A nanobody for a bacterial DUF1805 protein

A glutamate stands out on this face of the target, a bacterial DUF1805 domain-containing protein. It is the one charged residue in a patch made largely of prolines, valines, alanines and glycines. Every structure and binding effect described here is computed, not measured.

The target: MSVDLSAFQQVRIELKRPLLMLVGSQGMLACGYLNPATFEKTGEAIAIVSGVSSFEDMRGTVISAVSPAAVALGVTPGMTGEEALQRFV

The starting nanobody, numbered sequentially and not by an antibody scheme: QVQLVETGGGLVQPGGSLRLSCTASGFTSGIYYMTWYRQAPGKQRELVAVIPTKDDRTNYTDSVRGRFTISRDNTKNMVYLQMNSLKPEDTAVYYCNVNADDSWGQGTQVTVSS

Backbone model:
Amino acid sequence: MSVDLSAFQQVRIELKRPLLMLVGSQGMLACGYLNPATFEKTGEAIAIVSGVSSFEDMRGTVISAVSPAAVALGVTPGMTGEEALQRFV
Amino acid sequence: QVQLVETGGGLVQPGGSLRLSCTASGFTSGIYYMTWYRQAPGKQRELVAVIPTKDDRTNYTDSVRGRFTISRDNTKNMVYLQMNSLKPEDTAVYYCNVNADDSWGQGTQVTVSS
Repeated sequence: MSVDLSAFQQVRIELKRPLLMLVGSQGMLACGYLNPATFEKTGEAIAIVSGVSSFEDMRGTVISAVSPAAVALGVTPGMTGEEALQRFV
Repeated sequence: QVQLVETGGGLVQPGGSLRLSCTASGFTSGIYYMTWYRQAPGKQRELVAVIPTKDDRTNYTDSVRGRFTISRDNTKNMVYLQMNSLKPEDTAVYYCNVNADDSWGQGTQVTVSS
């Protein structure tokens, strides 16, 4: 059961590899350009998926790192991006 | 200075068991989750298991689910990996990590061979 991406702010910036973010009301799923440690200070929930080139790639990719606020929402490394999106919507 | 020390590896026959331990020290910020990774020769390091420090919502890579169990002792900043029904494919250096930090220990070698 896939989450509706229209519920997220979709950010794509064309760099040598695309910078990708799906920003929901509770947290965001982002590509490997971002570091969750930055978001410790802001208290924001972020989960990182690496090696992605589209928003659809992000759904199927395994999360490699998360911020403390993401852990509080039940999002940890080893989950898929889709599972994180369901908690961040 | 962050230090991670892995112990408990060794040589074991297929079907056997091992229990790995990891001690984490030198952190200036909180530990939110602890993980085990492994790296077989010629392969990239892969996530094996994860445990949050404030709840028991553990997760595992599919190839070890049902055979490995991650657990923790928050009072000692220790994480454990109970490995049962070991297979030759589990042969690797095992590393623990906290918060997906860039600091790594030396790891502990696990060899499953008949």

In the starting model, the binder's CDR1 places Tyr32 against target Glu40 and Pro68, with a hydrogen bond to the glutamate. Binder Tyr33 bonds to the backbone of target Val66 and rests on Val66, Val71 and Pro77. In CDR2, Asn59 bonds to the backbone of target Gly78. Each mutant is built from the incumbent, the best design so far, and compared with it. All swaps are in the binder.

Following Tyr32Ser, Tyr33His and Asn59Lys, how does the binder compare with the start? It is predicted to bind far worse, with no reliable pose. All three hydrogen-bonding side chains change at once, so none can be singled out.

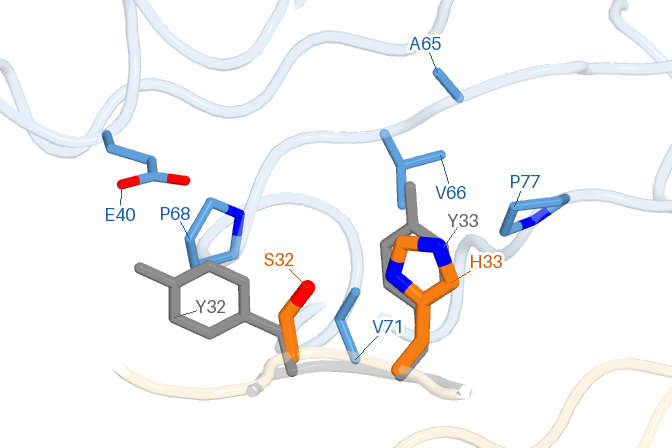
Tyr33His and Tyr32Ser overlaid on the earlier pose near target Glu40 and Val66, with old side chains gray, new ones orange and the target blue. Only one of the repeated predictions is pictured each time, with dashes for its possible hydrogen bonds; the text goes by what most predictions agree on, which may be fewer bonds.

Consider Tyr32Arg. Does it raise, lower or preserve binding? It lowers predicted binding sharply, leaving no dependable pose. Arginine could in principle pair with target Glu40, but a long, charged chain may sit poorly where the ring lay against target Pro68.

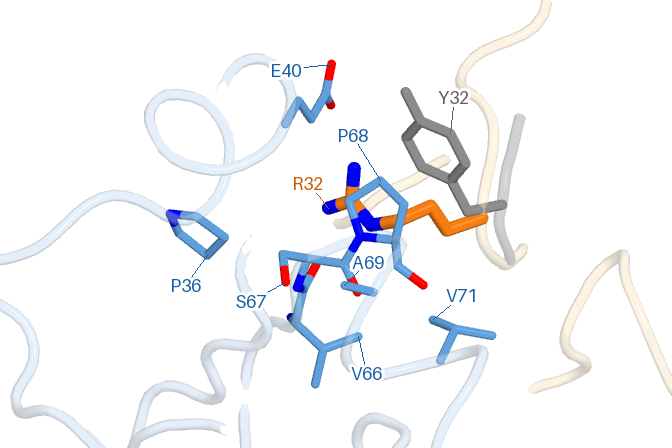
Tyr32Arg overlaid on the earlier pose near target Glu40 and Pro68.

Suppose someone claims that Asn59Ala makes a better binder. Do the models agree? No, they predict a far worse one and cannot place it reliably. Alanine gives up the bond to target Gly78 and is probably too short to offer another contact with that loop.

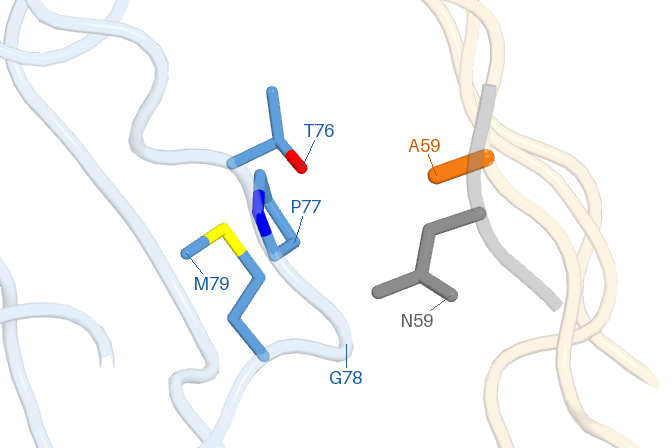
Asn59Ala beside target Pro77 and Gly78.

Would Tyr33His, Pro52Val and Asn59Lys strengthen the grip? No, the modelled grip is far weaker, and the pose is uncertain. Pro52 only grazed target Val71 and Thr76, while the other two positions supplied backbone bonds, but the effects cannot be separated.

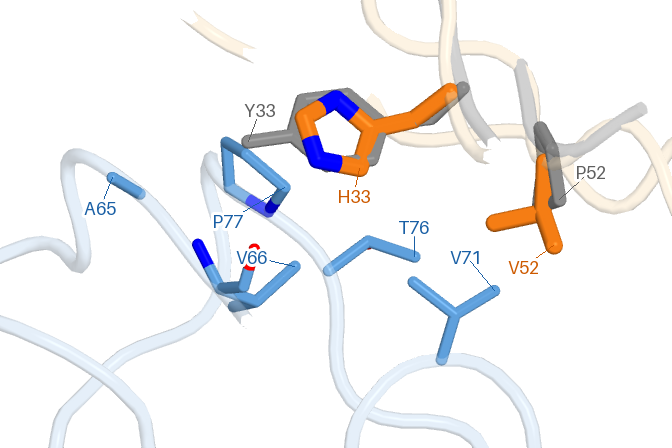
Tyr33His and Pro52Val overlaid on the earlier pose near target Val66 and Val71.

After Tyr32Leu, Val50Leu and Asn59Met, how does the mutant compare? Predicted binding is far worse, again without a trustworthy pose. The swaps remove polar groups that bonded to target Glu40 and Gly78, and enlarge a side chain already touching target Thr76 and Pro77. Any of these could matter.

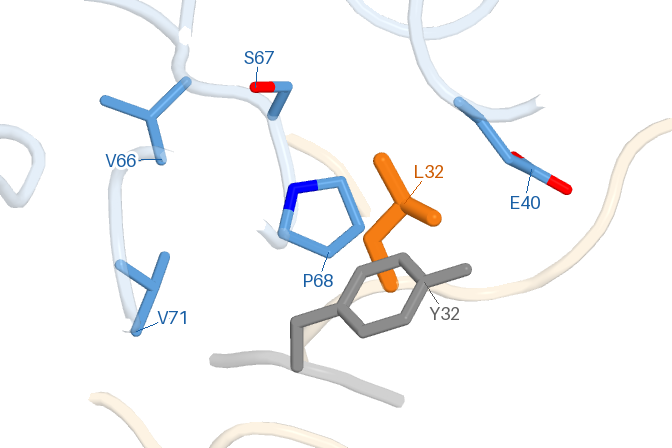
Tyr32Leu near target Glu40 and Pro68.

Take Ser29Leu, Tyr32Ser and Pro52Val. Does binding rise, fall or hold? It is predicted to rise, and this mutant becomes the incumbent. Leu29 lies against target Glu40, which serine only brushed. Ser32 keeps contact with target Pro68 but lets go of the glutamate, and Val52 remains peripheral.

The pose also shifts. Binder Asn99, in CDR3, now bonds to target Glu40, and framework Tyr37 to the backbone of target Ser64, while contacts with target Thr76 and Ala65 are lost. The gain may come from this reseating, and no one swap can take the credit.

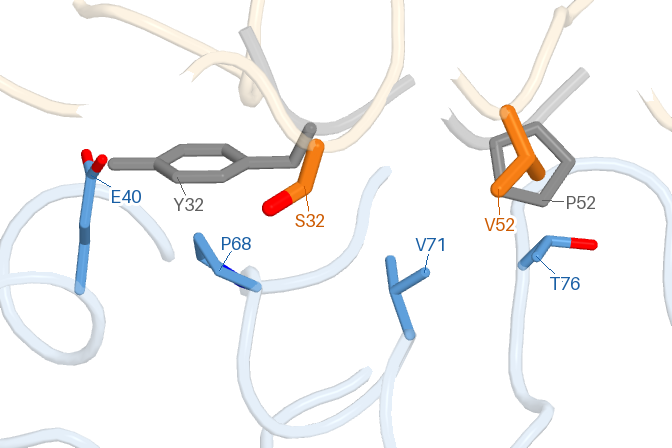
Tyr32Ser and Pro52Val near target Glu40, Pro68 and Val71.

Is it fair to say that Tyr33His alone improves the binder? Yes, it is predicted to bind better and takes over as incumbent. Histidine keeps the backbone bond to target Val66 and the packing on Val66 and Val71, but leaves Pro77. The smaller ring may let its neighbors settle: binder Val52 now meets target Val71, Asn59 bonds to the backbone of target Pro77, and Asp102 reaches target Ala37, although Leu29 slips off the glutamate. This swap also appeared in two poor mutants, so its company evidently matters.

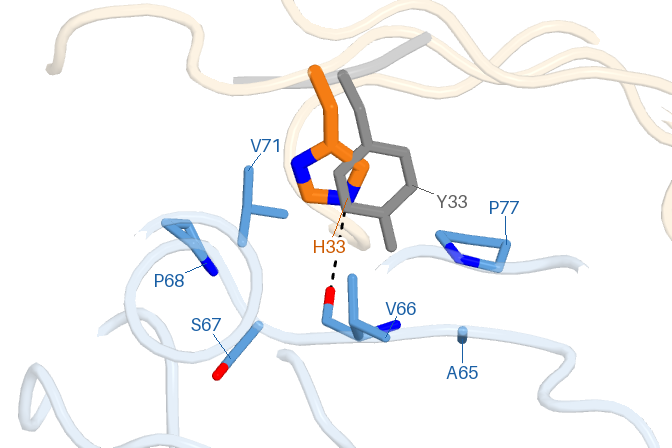
Tyr33His beside target Val66, Val71 and Pro77.

Would Arg57Leu tighten the hold? No, the computed hold is far weaker. This CDR2 arginine only skimmed target Val71, Gly74 and Thr76, and leucine makes no lasting contact. So small a change in contacts does not explain so large a loss.

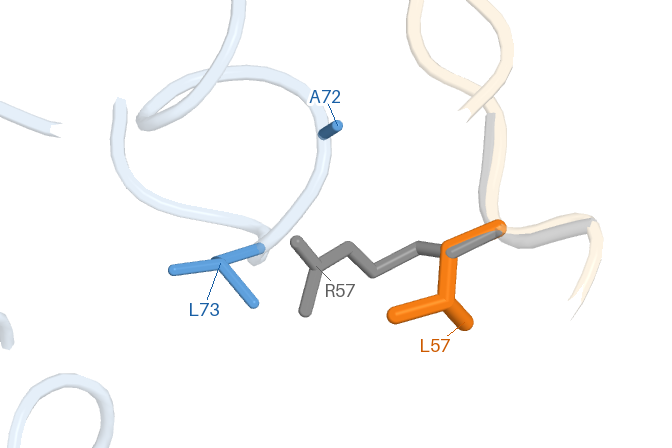
Arg57Leu, with the old binder overlaid on the new pose, and target Ala72 and Leu73.

With Arg57Tyr, Asn99Pro and Ala100Phe, how does the binder fare? It is predicted to bind far worse. Tyr57 gains contact with target Thr76, but Pro99 cannot donate a hydrogen bond to target Glu40, and Phe100 leaves target Pro36. Binder His33 also loses its backbone bond. The two lost bonds plausibly outweigh the new packing.

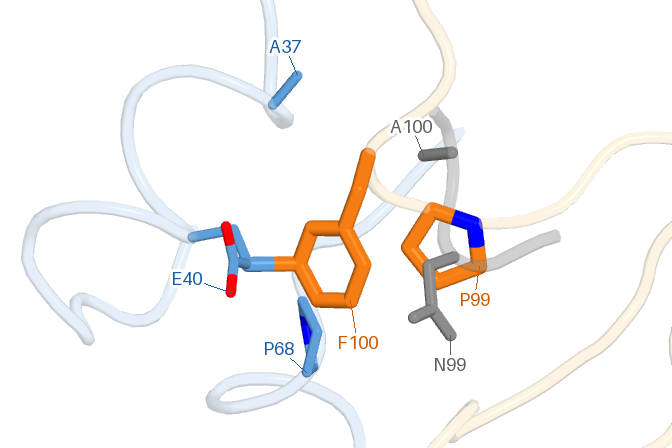
Ala100Phe and Asn99Pro, with the old binder overlaid on the new pose, near target Ala37, Glu40 and Pro68.

Consider Arg57Tyr, Asn59His and Asn99Ser. Which way does binding move? Steeply down in the prediction, with no settled pose. The two asparagines had bonded to target Pro77 and Glu40, and their replacements, though polar, differ in reach and shape. The arginine goes too, so the cause stays open.

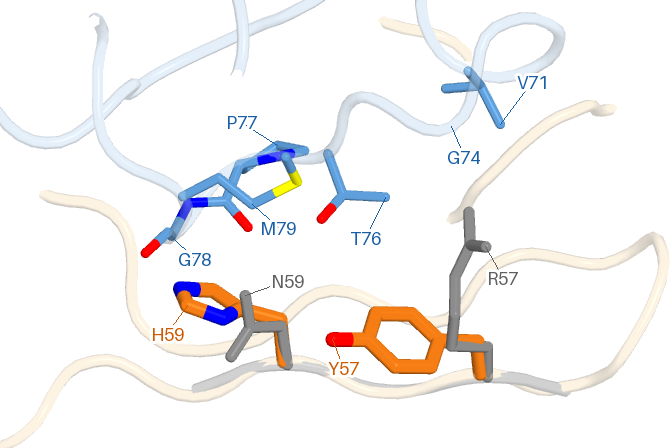
Asn59His and Arg57Tyr overlaid on the earlier pose near target Thr76, Pro77 and Gly78.

Would you agree that Ala100His gives a better binder? The models disagree, predicting a worse one. Histidine keeps alanine's contact with target Pro36 and adds Ala65, so more contact is not necessarily better. A bulky polar ring may suit this small nonpolar spot less well.

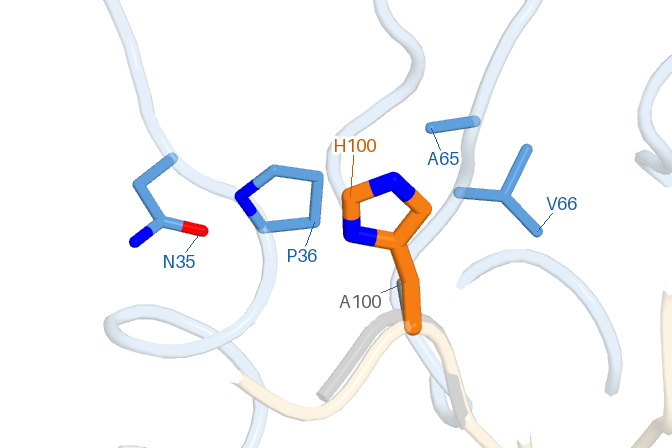
Ala100His beside target Pro36 and Ala65.

Would Lys54Ser strengthen the grip? No, it weakens the predicted grip. Neither residue touches the target consistently, though binder Asp102 loses its contact with target Ala37. Any effect is presumably indirect, perhaps through loop shape or overall charge.

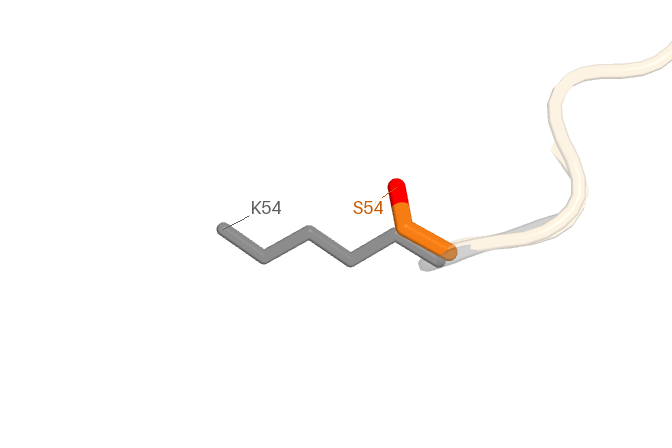
Lys54Ser, with no target residue near enough to draw.

Following Gly30Ser, Asp56Gly and Asn59Lys, where does the mutant stand? It is predicted to bind better, and it replaces the incumbent. Positions 30 and 56 stay clear of the target. Lys59 gives up the backbone bond to target Pro77 and lies along target Gly78 and Met79, where its long hydrocarbon stem may suit the methionine. The other two swaps could still help by reshaping their loops, so the credit is shared.

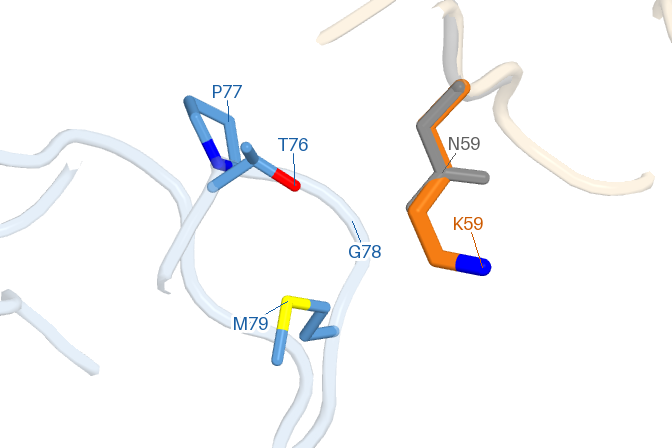
Asn59Lys beside target Gly78 and Met79.

Take Ser32Lys. Does it raise, lower or preserve binding? It greatly lowers predicted binding, and no convincing pose remains. Serine sat against target Pro68. As with arginine earlier, a long positive side chain seems unwelcome here, despite the acid nearby.

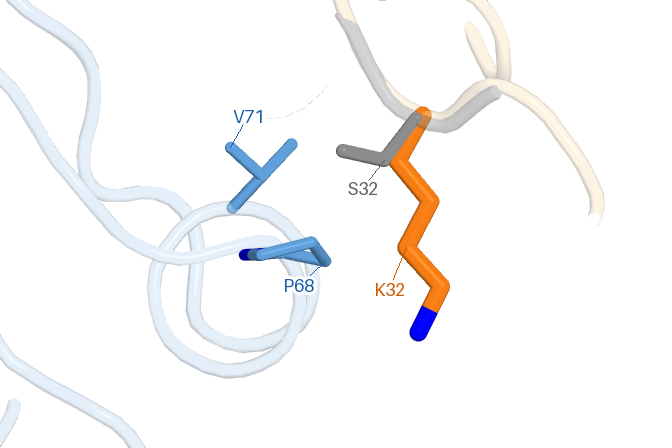
Ser32Lys overlaid on the earlier pose near target Pro68 and Val71.

One might claim that Val52Gly, Arg57Thr and Asp102Glu improve the binder. Does that hold up? No, it is predicted to be far worse and cannot be placed with assurance. Glycine removes the side chain that met target Val71, the arginine is gone, and the acid beside target Ala37 grows longer. Their shares of the loss are unknown.

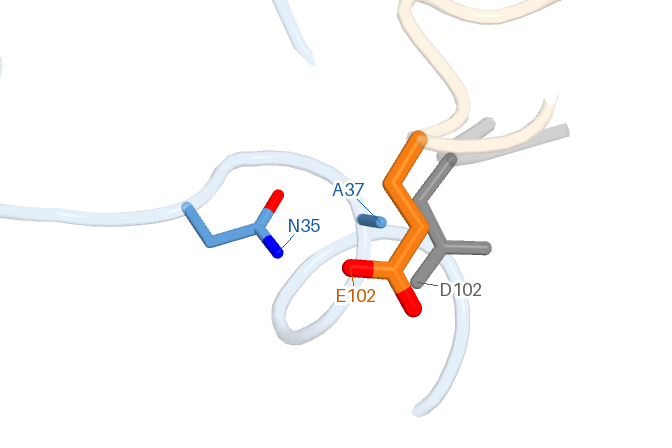
Asp102Glu overlaid on the earlier pose near target Asn35 and Ala37.

Would Arg57Asn, Lys59Asn and Ala100Phe firm up the grip? No, the expected grip is far weaker, with no clear pose. Asparagine served at position 59 in earlier incumbents, which casts more suspicion on losing the arginine or crowding target Pro36, though neither is isolated here.

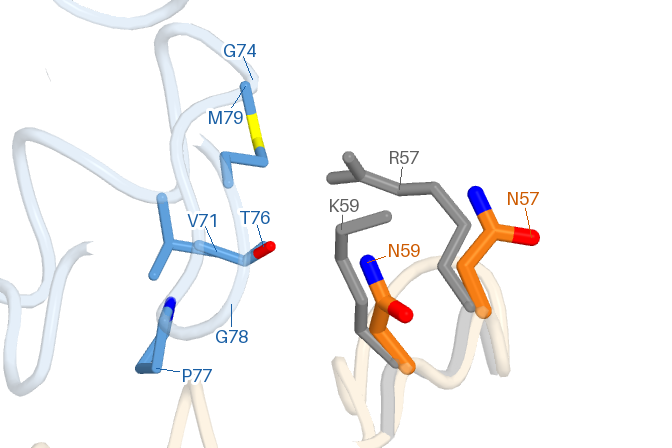
Lys59Asn and Arg57Asn overlaid on the earlier pose near target Thr76, Gly78 and Met79.

After Leu29Asn, His33Tyr and Asp101Glu, how does the binder compare? Its predicted binding is far worse. Tyr33 keeps the backbone bond and regains target Pro77, but binder Val52 and Asp102 lose their contacts, undoing gains that came with histidine. Binder Leu29, Asp101 and Asn99 all packed against target Glu40 in the incumbent. That packing now fades, while Glu101 still holds a like charge close by.

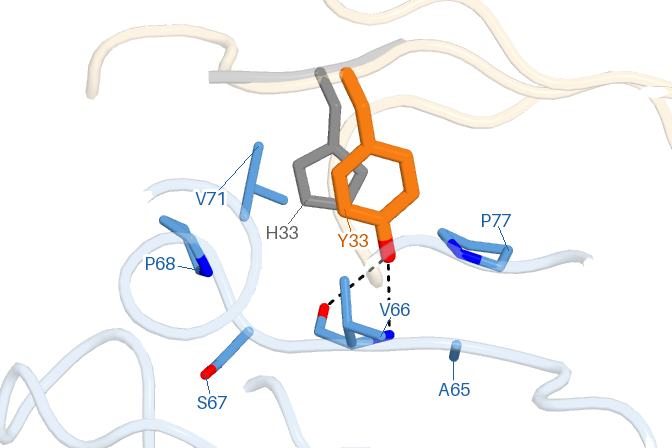
His33Tyr beside target Val66, Val71 and Pro77.

The best design overall carries Ser29Leu, Gly30Ser, Tyr32Ser, Tyr33His, Pro52Val, Asp56Gly and Asn59Lys. It is predicted to bind far better than the start, with a confidently modelled interface.

Its sequence: QVQLVETGGGLVQPGGSLRLSCTASGFTLSISHMTWYRQAPGKQRELVAVIVTKDGRTKYTDSVRGRFTISRDNTKNMVYLQMNSLKPEDTAVYYCNVNADDSWGQGTQVTVSS

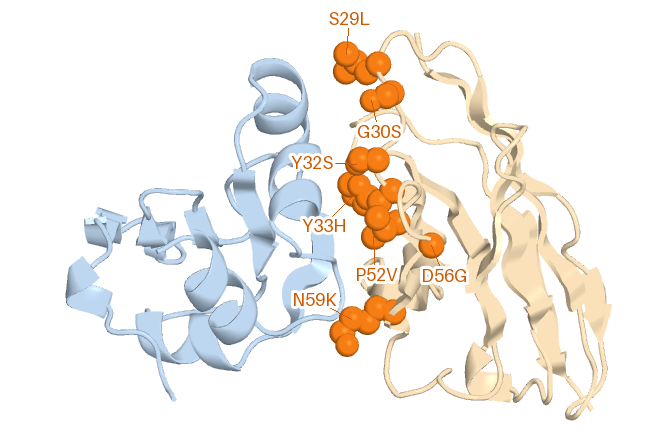
The final complex, with the target pale blue, the binder pale orange and side chains changed from the start as orange spheres.

What does this target want from a binder? The predictions favor hydrogen bonds to its exposed backbone, from binder His33 to target Val66 and from Tyr37 to target Ser64, with histidine preferred to tyrosine in the shifted pose. Around target Glu40 they favor a neutral donor, binder Asn99, and packing from Leu29. Binder Asp101 is tolerated there despite its like charge.

The target's nonpolar surface takes small to medium side chains: binder Ser32 on Pro68, Ala100 on Pro36, Val52 on Val71, and Leu47 and Val50 on Pro77. The longer Lys59 reaches target Gly78 and Met79. The predictions discourage long positive residues at binder position 32, alanine at 59 and bulky rings at 100. They also favor keeping binder Arg57 and Lys54, whose replacements cost more than their contacts would suggest.